Researcher: This site on a Chloroflexota acyl carrier protein mixes exposed hydrophobic side chains with many acidic ones and some arginine. How does a minibinder cover the greasy parts while accommodating the charges?

The target is: MADTTQRVIQVVARELRTPESSITAASKFQEDLGADSLALTRLGMALETEFGCTVLDDDAELIVTVGGMVTYIEGRLAA

The starting binder is: RSVRERVEELVSHSGDEELKRRIREKARDPAFAEEVASHVAYARANLSEEAADRFYRRLLRAAEKELNR

Folding the sequences together gives this model.
Amino acid sequence: MADTTQRVIQVVARELRTPESSITAASKFQEDLGADSLALTRLGMALETEFGCTVLDDDAELIVTVGGMVTYIEGRLAA
Amino acid sequence: RSVRERVEELVSHSGDEELKRRIREKARDPAFAEEVASHVAYARANLSEEAADRFYRRLLRAAEKELNR
Repeated sequence: MADTTQRVIQVVARELRTPESSITAASKFQEDLGADSLALTRLGMALETEFGCTVLDDDAELIVTVGGMVTYIEGRLAA
Repeated sequence: RSVRERVEELVSHSGDEELKRRIREKARDPAFAEEVASHVAYARANLSEEAADRFYRRLLRAAEKELNR
């Protein structure tokens, strides 16, 4: 199975209509991938569906990069 | 459902009349209205009622942030 990073990249690419090859853990959702706050909200819900977890509202505001989201999701799944 | 109806669906989840007014005014821009409508359509097609309620609350907060930029 793809690891968490690859699964997150796949969802991000789908939701933001960006090639998977252009997305890395360092990619910033707004500055690099062009997401506004509305797009990030939908992306968060898509990730919750993909992984079966909940992204807490207060935490979502602090997650800037793809790698930060991966780390967050891994923490939610381990708990 | 029309774009306008979907924008109204989102704002109906807010009790903040000032926020509702600001969103409706911004939605006169077709690009913003269509973006909101696409997110509402996503929720209706993909989310349980509980998850959709959480999503609408988050969308309202996100829209407020965009309005305040």

Modeller: It approaches mainly with its third and fourth helices. Every structure and binding effect here is computed, and none is measured.

Researcher: Does the binder edit Y42F disrupt association?

Modeller: Yes, association is predicted to suffer. Y42, in the binder's third helix, rests against target R42. Phenylalanine keeps the ring without the hydroxyl, but this candidate has no reliable pose, so the cause is unclear.

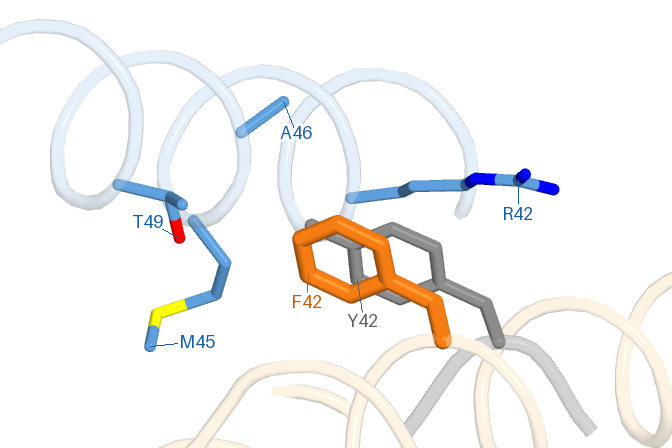
Y42F near target R42, M45, A46 and T49, with the old side chain gray, the new one orange and target residues blue. Only one of the repeated predictions is pictured each time, with dashes for its possible hydrogen bonds; some don't hold up in repeat predictions, and the text doesn't count them.

Researcher: Is the effect of A62E on affinity positive, negative or null?

Modeller: Strongly negative, as predicted. A62, in the binder's fourth helix, sits against target S37 and L38. The new placement is uncertain, but a larger, charged side chain probably does not fit.

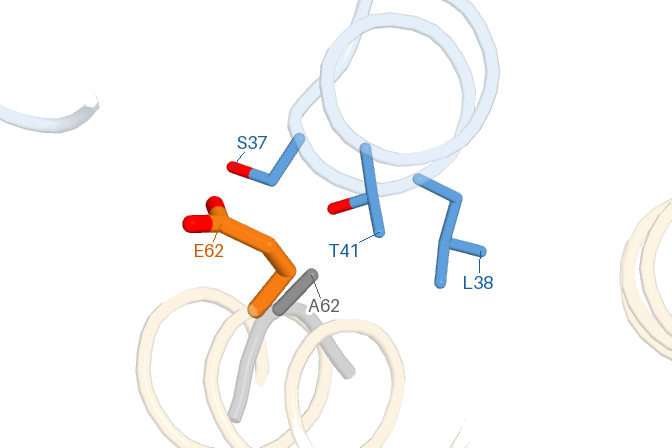
A62E laid onto the earlier design's pose, with target S37, L38 and T41.

Researcher: Does H39R loosen binding?

Modeller: Yes, considerably, in the prediction. H39, in the binder's third helix, contacts target L38 and R42. No dependable pose emerges, though a long cation may be unwelcome beside that arginine.

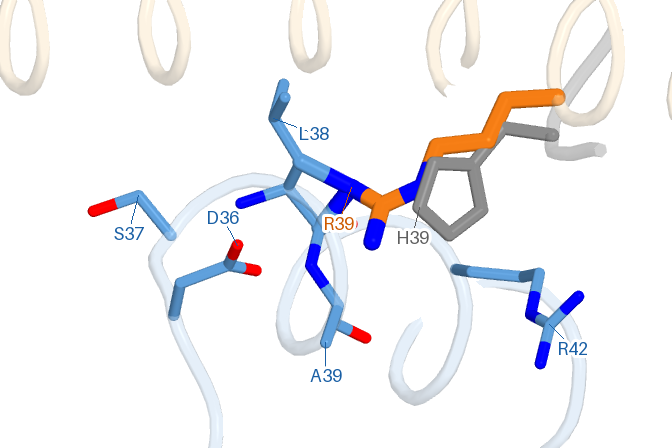
H39R near target D36, L38 and R42.

Researcher: Is complex formation favoured or disfavoured by L47G?

Modeller: Disfavoured, by prediction. Binder L47, in the loop between those helices, leans on target M45. The candidate's pose is unresolved, but glycine presumably gives up that hydrophobic cover.

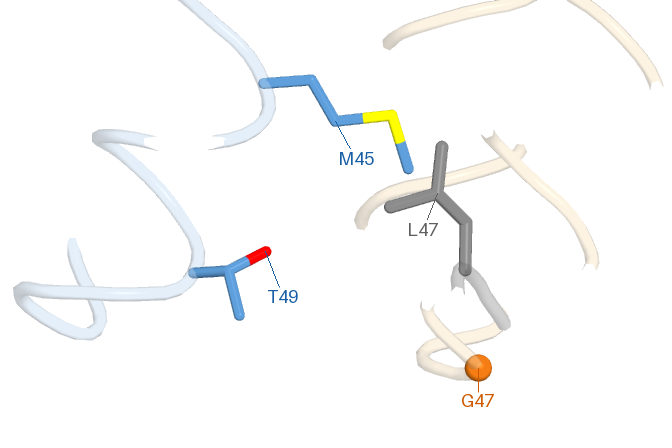
L47G with target M45 and T49.

Researcher: What does R61Y do to the strength of the complex?

Modeller: It is predicted to weaken it. R61, in the binder's fourth helix, forms a salt bridge with target D57. Tyrosine cannot replace the charge, a plausible cause, although its placement is uncertain.

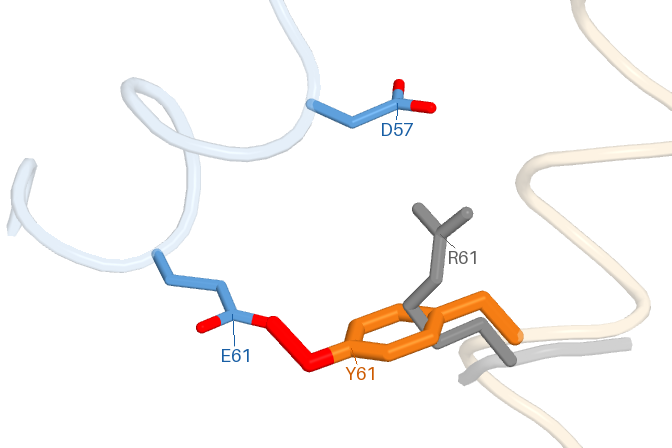
R61Y with target D57 and E61.

Researcher: Does H39Q make a weaker binder?

Modeller: No, a stronger one is predicted, and it becomes the incumbent. Where histidine lay against target L38 and R42, glutamine hydrogen-bonds to the target's L38 backbone and T41 while contacting its R42 and M45. A neutral, flexible amide seems to suit this spot.

The neighbours shift too. Binder E35 pairs with target R42 and escapes target D36. Binder Y42 leaves target R42 for target M45 and a hydrogen bond to target T49, while binder L47 loses its M45 contact.

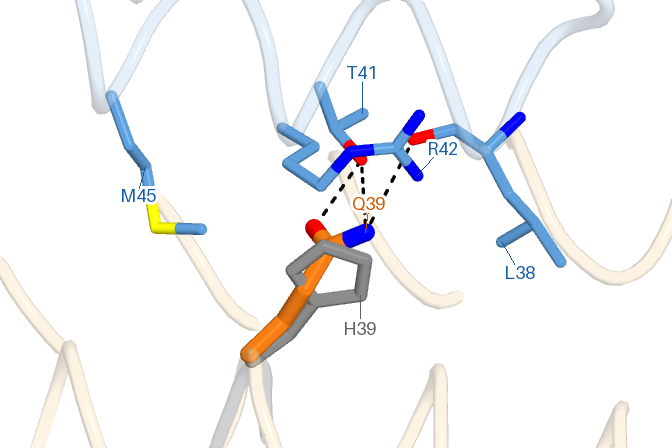
H39Q with target L38, T41, R42 and M45, the histidine-bearing binder laid onto the candidate's pose.

Researcher: Does R54I disrupt association?

Modeller: Yes, in the model. In the incumbent, R54 of the binder's fourth helix only grazes target T54, and isoleucine makes no lasting contact. That explains little, though losing a positive charge near an acidic target may matter.

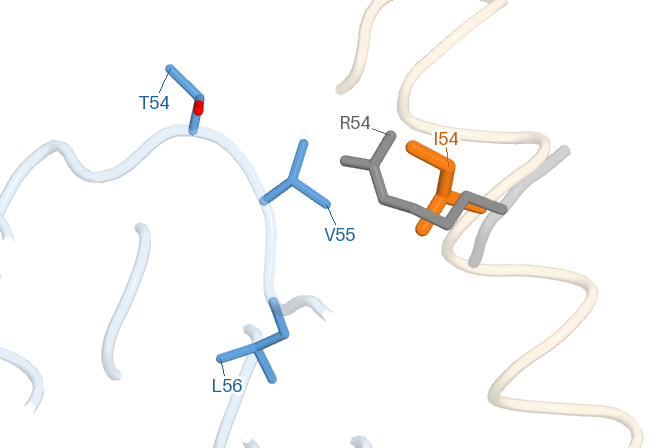
R54I near target T54, V55 and L56.

Researcher: Which way does A62M move affinity?

Modeller: Sharply down, by prediction, with no trustworthy pose. Methionine is uncharged yet fares badly like glutamate, suggesting that space against target S37 and L38 is the constraint.

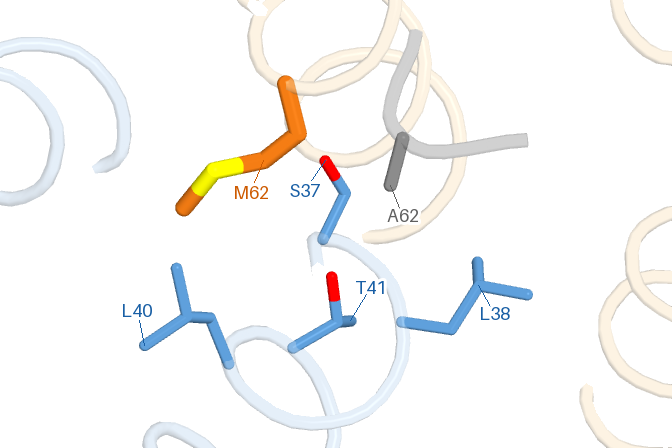
A62M with target S37, L38, L40 and T41.

Researcher: Would R58F loosen the binder's hold?

Modeller: No, the predicted hold is much stronger, making this the incumbent. R58, in the binder's fourth helix, lay along target L56 and D57, hydrogen-bonded to their backbone and paired with target E61. Phenylalanine gives up those polar bonds and lies against target L56, D57 and D58.

Meanwhile, binder R54 picks up a salt bridge to target E48 and a hydrogen bond to the target's L56 backbone. The ring may cover this surface better while its neighbour takes over the polar work.

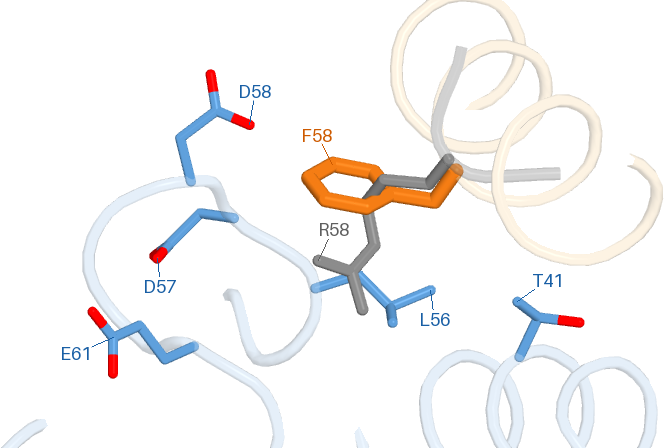
R58F with target L56, D57, D58 and E61.

Researcher: Is complex formation favoured or disfavoured by S38I+Q39S+Y42F?

Modeller: Favoured, in the prediction, so all three third-helix edits carry forward. Binder S38 had no stable contact, whereas I38 meets target R42. Binder S39 gives up glutamine's hydrogen bonds and only brushes the target. Binder F42 loses the bond to target T49 but covers target R42, M45 and A46.

Binder F55 also gains target R42 and binder L59 gains target L38, although binder E35 again nears target D36. Hydrophobic packing around the arginine's stem may outweigh the lost bonds, but no single edit can take the credit. Y42F alone was unfavourable in the starting binder, so context seems to matter.

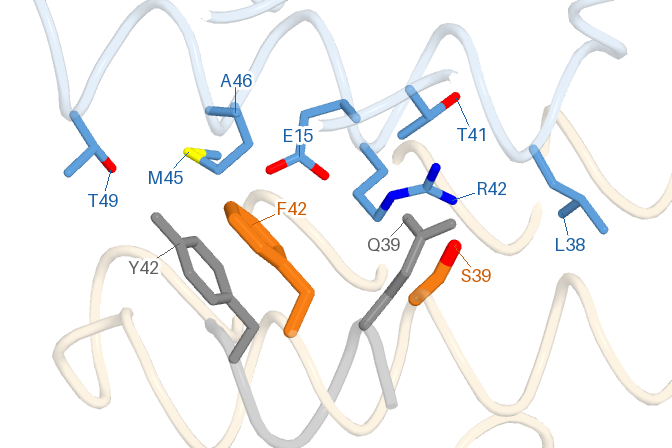
Q39S+Y42F with target L38, T41, R42, M45, A46 and T49.

Researcher: What does F42L do to the strength of the complex?

Modeller: It weakens the modelled complex. Leucine keeps target R42 and M45 but misses target A46, and binder I38 loses target R42. Despite new contacts elsewhere, the ring's broader reach seems preferable.

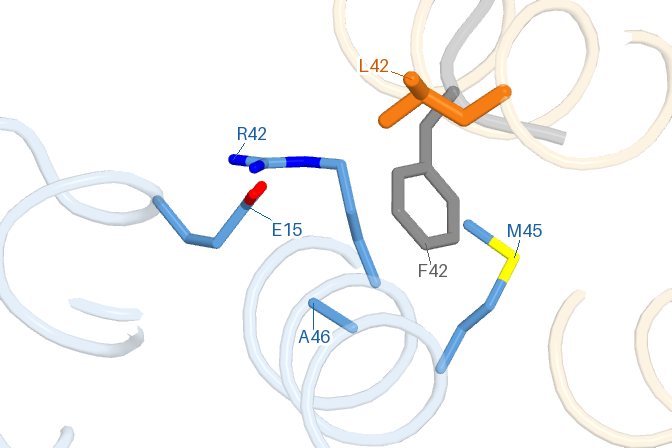
F42L with target E15, R42, M45 and A46.

Researcher: Does E35A make a weaker binder?

Modeller: Yes, weaker by prediction. E35, in the binder's third helix, contacts target L38 and pairs with target R42, while alanine scarcely reaches the target. Those interactions apparently outweigh any repulsion from target D36.

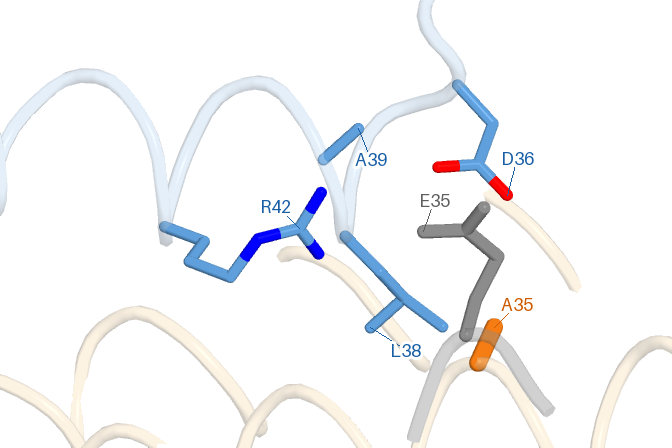
E35A with target D36, L38, A39 and R42.

Researcher: Does L59W disrupt association?

Modeller: Yes, the predicted disruption is severe. L59, in the binder's fourth helix, fits against target L38 and T41, and tryptophan keeps only L38. Binder K65 also loses target S37, though binder E34 gains a salt bridge to target R17. The bulky ring probably unsettles the fit.

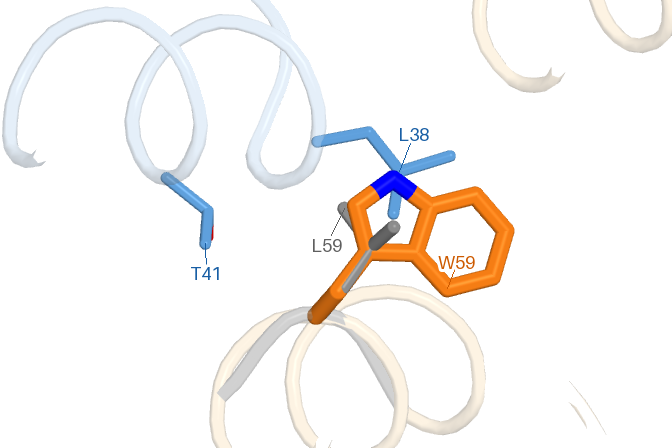
L59W with target L38 and T41.

Researcher: Is the effect of E66Y on affinity positive, negative or null?

Modeller: Negative, as computed. E66, late in the binder's fourth helix, hydrogen-bonds to both the backbone and side chain of target S37. Tyrosine contacts target D36 and L38 but makes neither bond. Relief from the like charge of target D36, and a new bond from the binder's A62 backbone to target S37, seem insufficient compensation.

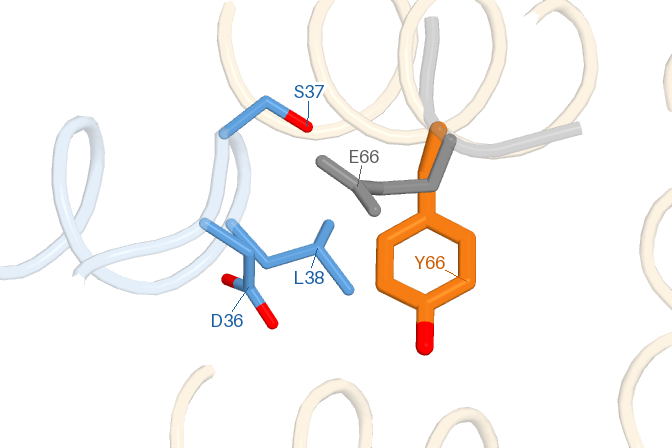
E66Y with target D36, S37 and L38.

Researcher: Would E35D+F58V+K65F loosen binding?

Modeller: Yes, the predicted binding is far weaker. The shorter binder D35 loses target L38 and the salt bridge to target R42, yet stays near target D36. Binder V58 touches target T41 instead of L56 and D57. At position 65 in the binder's fourth helix, phenylalanine drops lysine's salt bridge to target E61 and only skims target S37. Any of these could contribute.

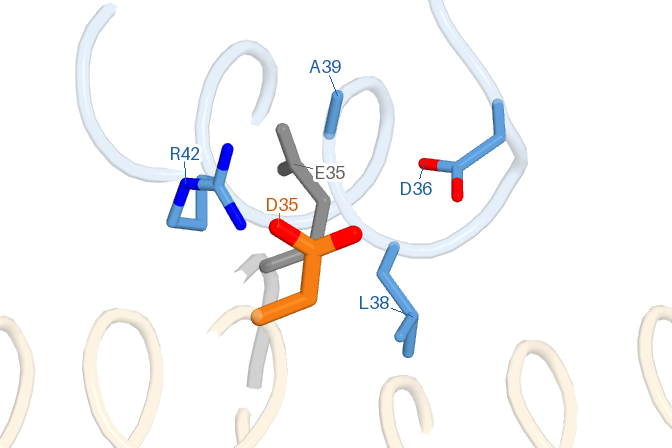
E35D with target D36, L38, A39 and R42.

Researcher: Is complex formation favoured or disfavoured by L47D?

Modeller: Strongly disfavoured, in the prediction. In the incumbent, binder L47 again rests on target M45. The candidate has no dependable pose, but aspartate, like glycine, offers no hydrophobic cover, and it adds a charge that is costly to bury.

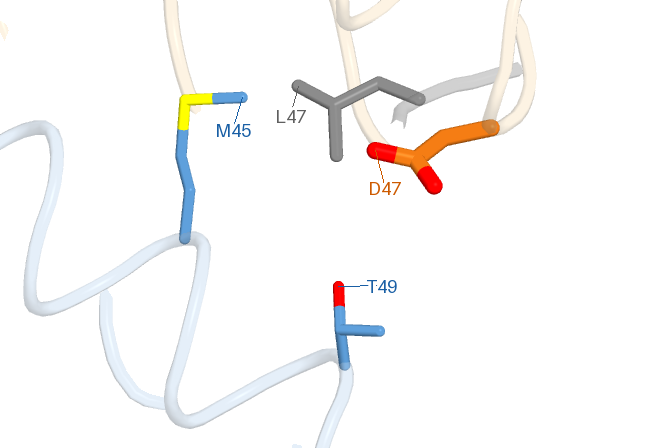
L47D with target M45 and T49.

Researcher: Which design comes out best overall?

Modeller: The incumbent, carrying S38I+H39S+Y42F+R58F relative to the start. Its predicted binding is far better, and its modelled interface is confident.

Its sequence is: RSVRERVEELVSHSGDEELKRRIREKARDPAFAEEVAISVAFARANLSEEAADRFYRFLLRAAEKELNR

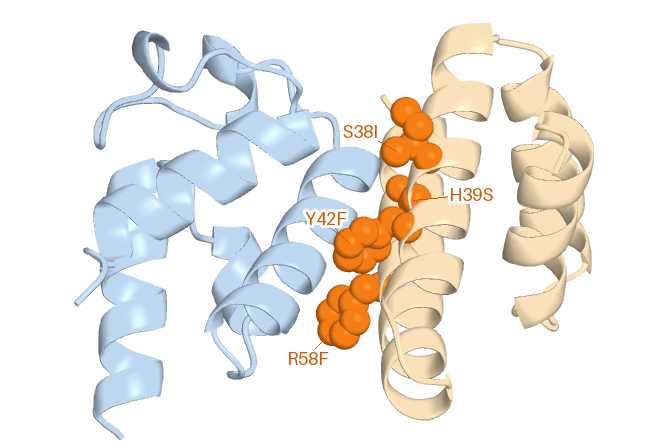
The whole final complex, with the target pale blue, the binder pale orange and side chains that differ from the start as orange spheres.

Researcher: What does this target want from a binder?

Modeller: The predictions favour hydrophobic cover over target L38, T41, R42, M45 and A46, supplied by binder F32, I38, F42, L47, F55 and L59, plus an aromatic ring at binder 58 against target L56 and D57. Binder 62 should stay small, and binder 39 neutral.

Around that core, they favour glutamate at binder 35 to reach target R42 and at binder 66 to hydrogen-bond with target S37, even with target D36 nearby. Binder R54, R61 and K65 supply positive charge opposite target E48, D58 and E61, though K65 is never changed alone. They argue against extra bulk at binder 59 or 62, arginine at 39, glycine or aspartate at 47, and trading those charged partners for hydrophobic residues.